Fitting a nanobody to an archaeal cold-shock protein

An arginine projects from a loop of the target, an archaeal cold-shock protein, beside strands lined with aromatic and charged side chains. Together, loop and strands formed the site for the nanobody examined here. All structures and binding effects described were computed, and it would take experiments to confirm them.

Target sequence: MEGTVKWFNRRKGYGFLAGDDGNEYFVHHSAVQGDAFLNENDKVTFEPVQDDRGRKAQNVVKADGQGQEQEQEEEQKEE

Starting nanobody: EVQLQASGGGLVQAGGSLRLSCAASGSIDSSWATAWYRQSPGKERELVAKSVRGKTTYADSVKGRFTISNDAAKNTVDLQMNSLKPEDTAVYYCNAIDLVYYFLGNDEYGVWGQGTQVTVSS

Backbone model:
């Protein structure tokens, strides 16, 4: 699922995502892949989970950074 | 340290109403999940109502009759109980837990108030 970071509290290690389904998802920093830090308005992909406590995000990955890094590496090789 | 104190219980006739209030000694805001539980003699404590990030959930036996609400100005968690039945007779307990512990399943960090007795006579 795709979504956007609503807010993230770095001291407490948690925040909430707005999923593209219109729902809010709890995110704990331990669910974020690659030791990335979440910032307000970051675009992410994640696995939605729902249980008796509510909606949670797992396997959270920032969507935008990896594509740009790959393009920069290809450009450097052509030079 | 957060401490909870429940009040508002008492004796009421069937069909009547009561409003329970749970006062907190520390600030309880939108970063906390709040709930009311009840326990009748010889039974296990059961969830009555909970509120998490503005979403409310009720036990089937109380839907349409009970309403949980938070009052940030008074720092209380309230339970409005209408159309009371003898089956609602129990000790009512309030509970609060920080959202991070709630979503991670660490219920041991939750805070419990002392109970308030509700008795519904026929």
């Amino acid at each position: 699922m795709e979504g956007t970071v609503k807010w993230f509290n770095r001291r407490k290690g948690y925040g909430f995502l707005a999923g593209d389904d219109g729902n809010e998802y709890f995110v704990h920093h331990s669910a974020v892949q690659g030791d990335a830090f979440l910032n307000e308005n970051d675009k992410v992909t994640f696995e939605p989970v729902q249980d008796d406590r509510g909606r949670k995000a797992q396997n959270v990955v920032k969507a935008d950074g990896q594509g740009q890094e790959q393009e920069q590496e290809e450009e450097q090789k052509e030079e | 340290e957060v401490q909870l104190q429940a009040s508002g219980g008492g004796l009421v006739q069937a069909g009547g109403s009561l409003r329970l209030s749970c006062a907190a000694s520390g600030s309880i805001d939108s970063s906390w999940a709040t709930a009311w539980y009840r326990q009748s003699p010889g039974k296990e404590r059961e969830l009555v109502a909970k509120s998490v990030r503005g979403k409310t959930t009720y036990a089937d036996s109380v839907k349409g009759r009970f309403t949980i609400s938070n009052d940030a100005a008074k720092n209380t968690v309230d339970l409005q109980m209408n159309s009371l039945k003898p089956e609602d007779t129990a000790v009512y307990y309030c509970n609060a837990i920080d959202l991070v512990y709630y979503f991670l399943g660490n219920d041991e960090y939750g805070v419990w108030g002392q109970g308030t007795q509700v008795t519904v006579s026929s």

Numbering runs sequentially along each chain and follows no antibody convention. At the start, the binder's CDR3 laid L99, V100, F103 and L104 across target Y14, F16, F26 and H28. Binder Y102, F103 and D107 met the loop arginine, target R53, and binder D98 paired with target K12. From CDR2, the binder's own R53 reached target E24. Each round made one swap in the incumbent, the best design so far.

In round 1, the binder swap R53K left predicted affinity about the same. Like arginine, lysine lay against target F16 and formed a salt bridge with target E24, which suggests that either long cation could serve. Close approaches of like charges to target K6 and R55 disappeared, but so did a hydrogen bond from binder Y102 to the target backbone. The starting design remained the incumbent.

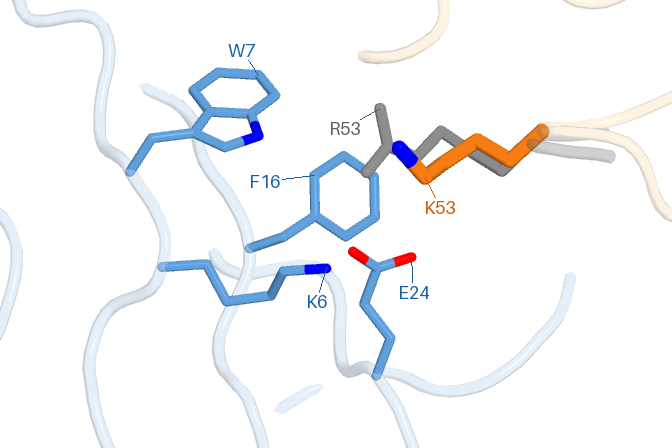
Binder R53K near target K6, W7, F16 and E24, with the old side chain in gray, the new one in orange and target residues in blue. Dashes in these pictures mark polar contacts in a single prediction; the discussion ignores those that don't recur across predictions.

Round 2 tried Y102L, and predicted affinity fell. Tyrosine had rested against target R53 and hydrogen-bonded to its backbone, whereas leucine kept only the bond made by its own main chain. New contacts elsewhere, from binder S31 to target K12 and binder R53 to target W7, apparently did not compensate.

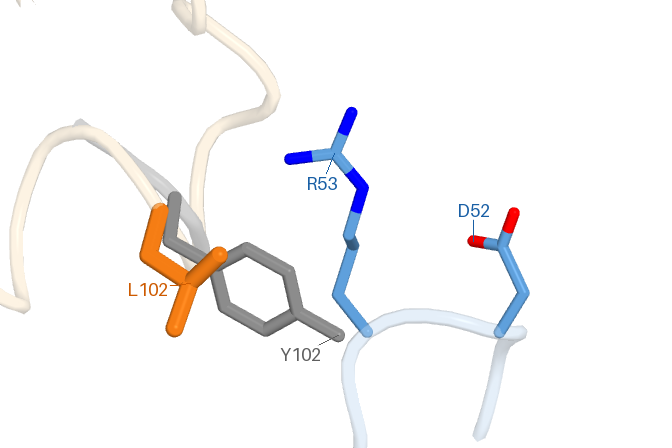
Binder Y102L beside target D52 and R53.

Y102N, in round 3, was predicted to bind far worse. The complex could not be modelled reliably, so there were no new contacts to interpret. A short amide plausibly could not replace the broad surface that tyrosine offered to target R53.

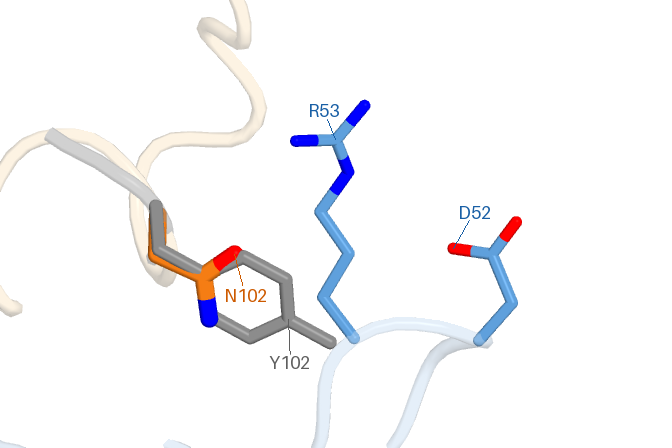
Binder Y102N with target D52 and R53.

The calculation strongly disfavored G105Y in round 4. Glycine had only grazed target R53, and with tyrosine the binder found no dependable placement. A large ring may have crowded the interface or disturbed a loop shape that glycine allowed.

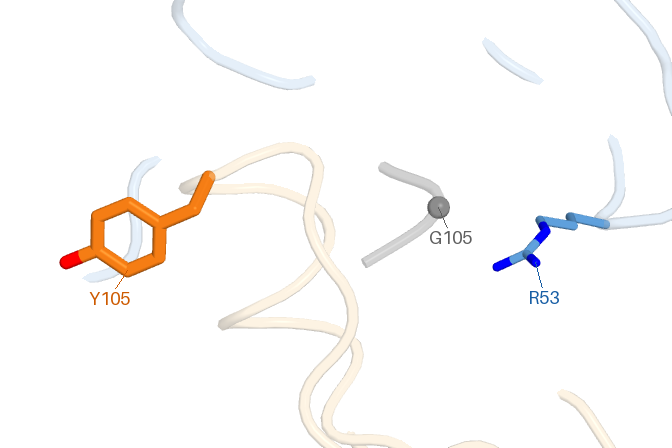
Binder G105Y near target R53, with the variant laid onto the earlier design's pose.

Round 5 reversed a binder charge with R53E, which was expected to reduce affinity. Glutamate still touched target F16, but the salt bridge with target E24 gave way to a meeting of negative charges. Repulsion in place of attraction was the likely cost.

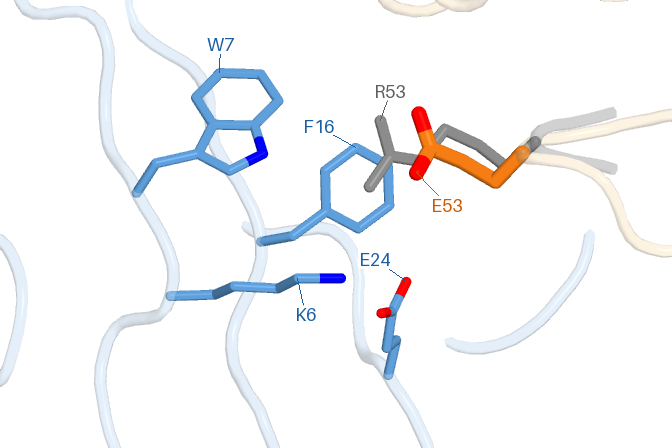
Binder R53E among target K6, W7, F16 and E24.

With L99R in round 6, predicted affinity fell sharply. Leucine had sat against target Y14 and F16, and the variant gave no trustworthy complex. A long, charged side chain may have been hard to accommodate on that aromatic patch.

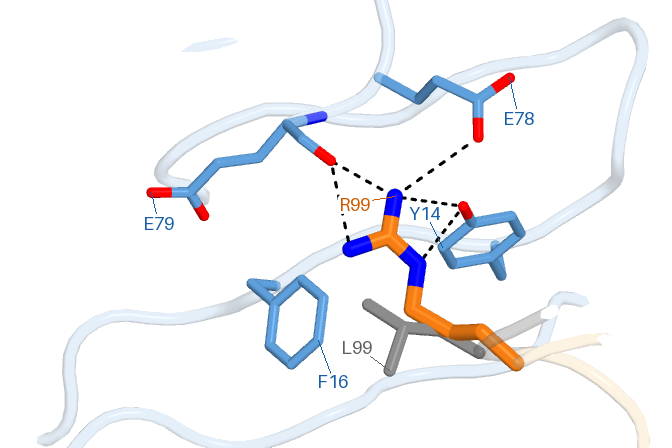
Binder L99R with target Y14, F16, E78 and E79.

F103W was far inferior by the score in round 7. Phenylalanine had nestled among target F16, F26, R53, G54 and K56, with its backbone hydrogen-bonded to K56. The binding mode became uncertain with tryptophan, perhaps because so enclosed a space had no room for a larger ring system.

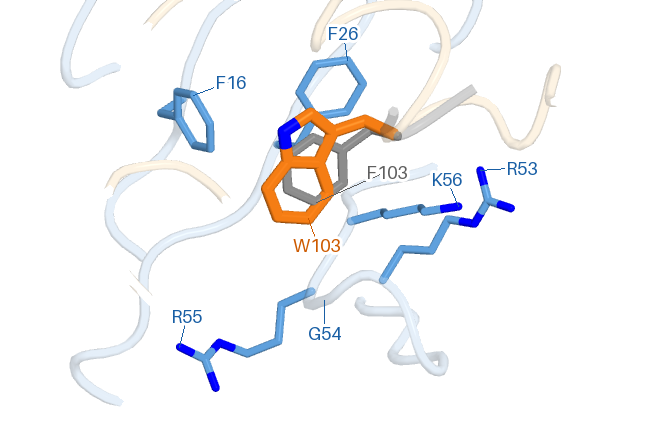
Binder F103W amid target F16, F26 and R53 through K56.

Round 8 made the binder swap R53F, which was predicted to bind much worse. An aromatic ring could in principle lie against target F16, but it could not reproduce the salt bridge with target E24. No reliable structure emerged to show whether charge or shape mattered more.

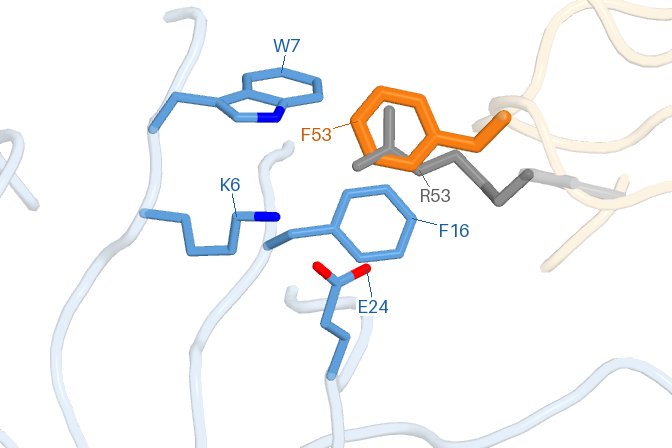
Binder R53F near target K6, W7, F16 and E24.

In round 9, G105L lowered predicted affinity. Leucine pressed against target R53, which glycine had scarcely reached, so added contact brought no net benefit. Taken with the tyrosine result, this suggested that the loop needed glycine's small size or backbone freedom.

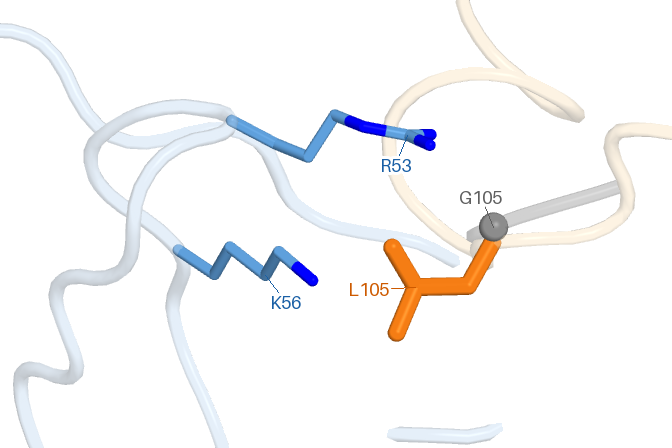
Binder G105L beside target R53 and K56.

L104P, in round 10, was expected to reduce affinity greatly. Leucine had leaned on target H28, and the proline variant could not be placed with confidence. Proline restricts the backbone and may have distorted this stretch of CDR3, immediately beside binder F103.

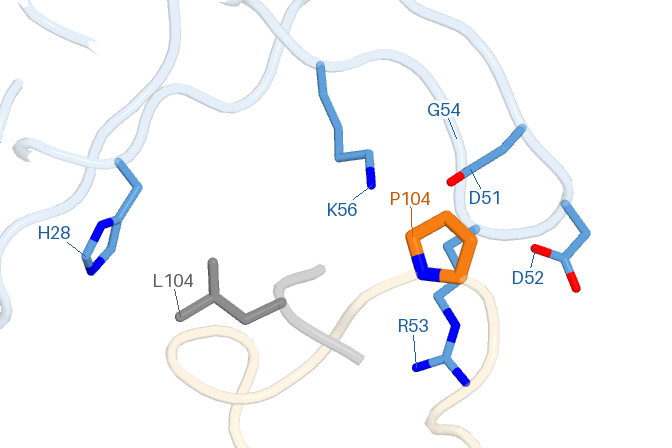
Binder L104P laid onto the earlier design's pose, with target H28, D51 through G54, and K56.

The calculation disfavored V52I in round 11. Neither side chain made lasting contact with the target, and the only change was that binder K55 no longer sat near the like charge of target R55. The contacts did not explain this result. The starting design was still the incumbent.

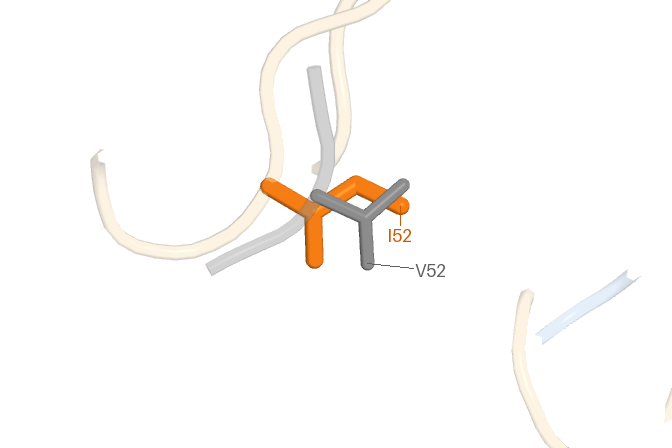
Binder V52I, with no target residue close enough to be drawn.

Round 12 tried L99Q, and predicted affinity rose. Glutamine stayed against target Y14 and added a hydrogen bond to it, while giving up contact with target F16. Binder L104 now reached target F26, although binder F103 drew away from target G54 and K56, and binder Y102 lost its bond to the backbone of target R53. A neutral amide may have suited the partly polar tyrosine without the length and charge of arginine. This variant became the incumbent.

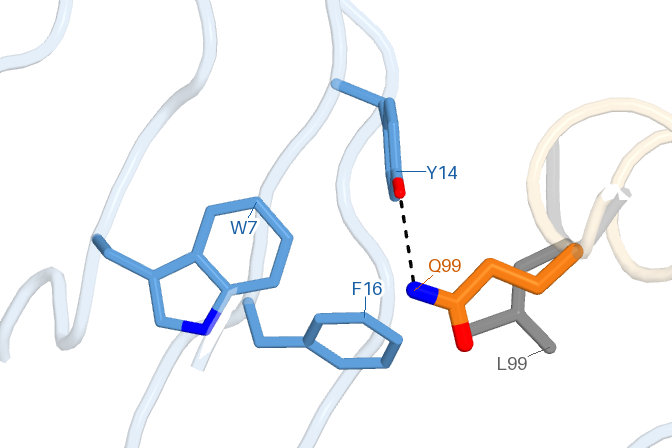
Binder L99Q beside target W7, Y14 and F16.

V100L, added in round 13, was predicted to bind better. Valine had touched only target Y14, while the longer leucine also reached target F26. Covering more aromatic surface with a nonpolar side chain was the likely benefit. The new incumbent carried both L99Q and V100L.

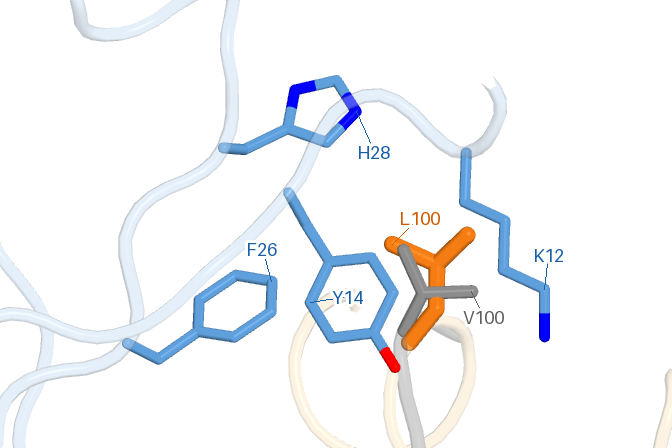
Binder V100L among target K12, Y14, F26 and H28.

In round 14, Y102W was inferior by the score. Tryptophan preserved the contacts with target R53 and regained a hydrogen bond to its backbone, and binder F103 again touched target G54. These gains did not account for the outcome, although the larger ring may have fitted the loop less comfortably.

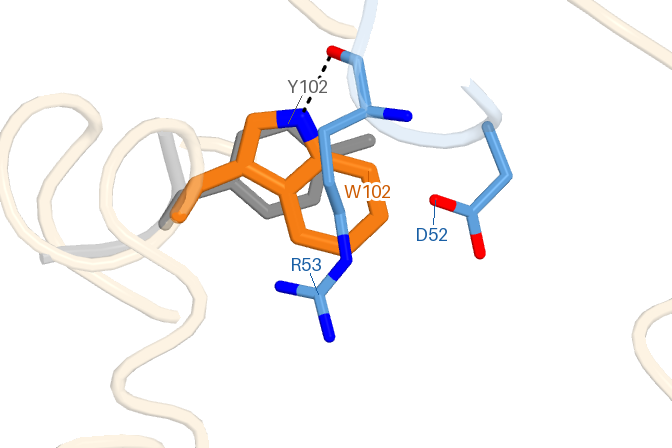
Binder Y102W next to target D52 and R53.

Predicted affinity fell with D107N in round 15. The salt bridge to target R53 became a neutral hydrogen bond. Because aspartate and asparagine are so similar in size, the comparison pointed to the negative charge as the useful feature.

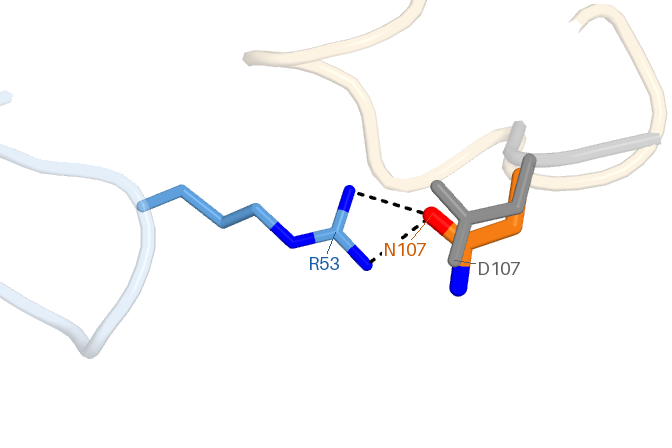
Binder D107N with target R53.

Round 16 applied Y102N to the updated incumbent, and the calculation strongly disfavored it. Asparagine hydrogen-bonded with target R53 but lacked the ring's packing. The surroundings shifted too: binder K50 lost its bond to the backbone of target D52 and approached the like charge of target R53, binder K55 moved from target R55 onto Q50 and G54, and binder F103 lost its backbone bond to target K56. Tyrosine may therefore have helped to keep the whole target loop seated.

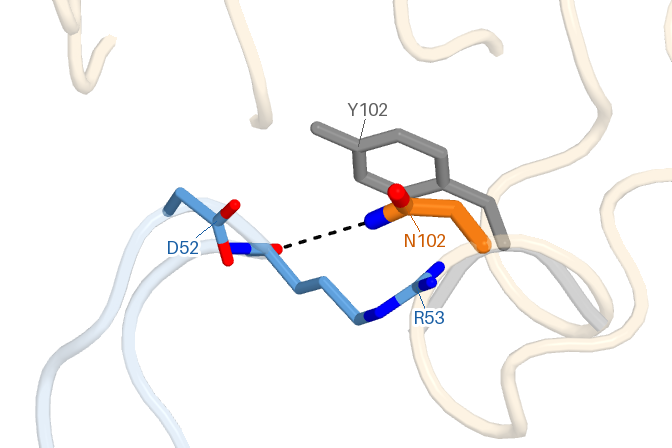
Binder Y102N alongside target D52 and R53.

D98P, in round 17, was expected to enhance affinity. It removed a salt bridge with target K12, and proline made no persistent contact of its own, so the contacts offered no explanation. One possibility was that proline stiffened CDR3 in a shape suited to binding. The swap joined L99Q and V100L in the incumbent.

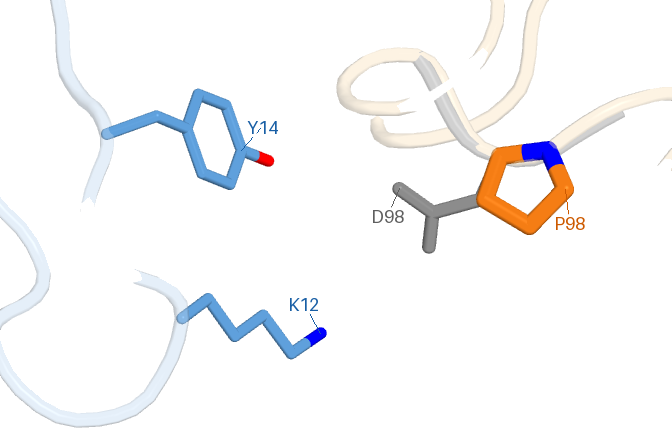
Binder D98P near target K12 and Y14.

Round 18 introduced R53F into this incumbent, and predicted affinity dropped steeply. Binder R53 had still been touching target F16 and pairing with target E24, and its replacement again left no credible complex. The changes in CDR3 had apparently not made this CDR2 cation dispensable.

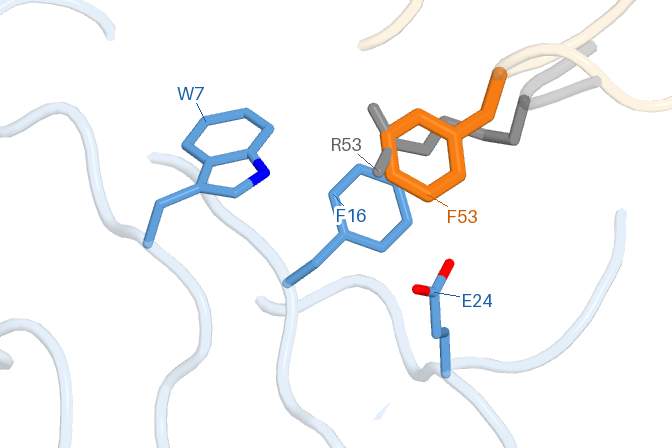
Binder R53F with target W7, F16 and E24.

F103E was predicted to bind far worse in round 19. Phenylalanine had lain against target F16, F26 and R53, and no secure arrangement was found with glutamate. Despite the positive residues nearby, burying a carboxylate against aromatic rings was probably costly.

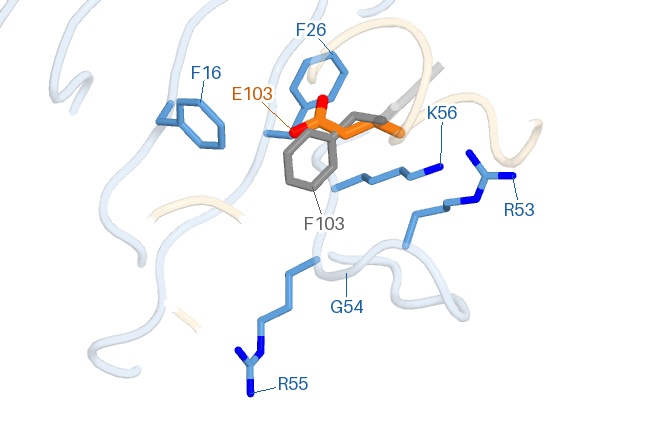
Binder F103E laid onto the earlier design's pose, with target F16, F26 and R53 through K56.

The best design overall was the incumbent from round 17, carrying D98P, L99Q and V100L. It was predicted to bind far better than the start, and its interface was modelled with confidence. In that model, binder Q99 touched target F16 as well as Y14, and binder Y102 again bonded to the backbone of target R53.

Final nanobody: EVQLQASGGGLVQAGGSLRLSCAASGSIDSSWATAWYRQSPGKERELVAKSVRGKTTYADSVKGRFTISNDAAKNTVDLQMNSLKPEDTAVYYCNAIPQLYYFLGNDEYGVWGQGTQVTVSS

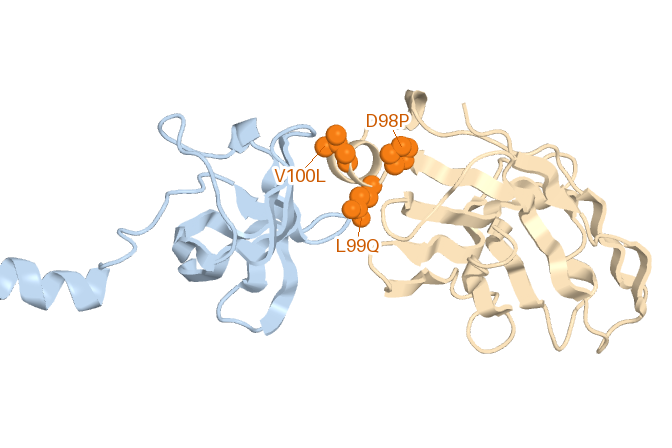
The whole final complex, with the target in pale blue, the binder in pale orange and the side chains changed by D98P, L99Q and V100L as orange spheres.

Against this target, the predictions favored a CDR3 that covered the aromatic strands while holding the loop arginine. On the strands, that meant binder phenylalanine at 103 against target F16 and F26, leucines at 100 and 104 spanning target Y14, F26 and H28, and a neutral glutamine at 99 bonded to target Y14. Target R53 was best served by a tyrosine ring at binder position 102 and a negative charge at 107. Target E24 called for arginine or lysine at binder position 53. Proline at 98, glycine at 105 and valine at 52 were preferred in the binder despite making little or no contact.

The predictions argued against placing an acid or an aromatic ring at binder position 53, arginine at 99 or glutamate at 103. They also disfavored enlarging the rings at 102 and 103, removing the ring at 102, introducing proline at 104, adding bulk at 105 and neutralizing 107.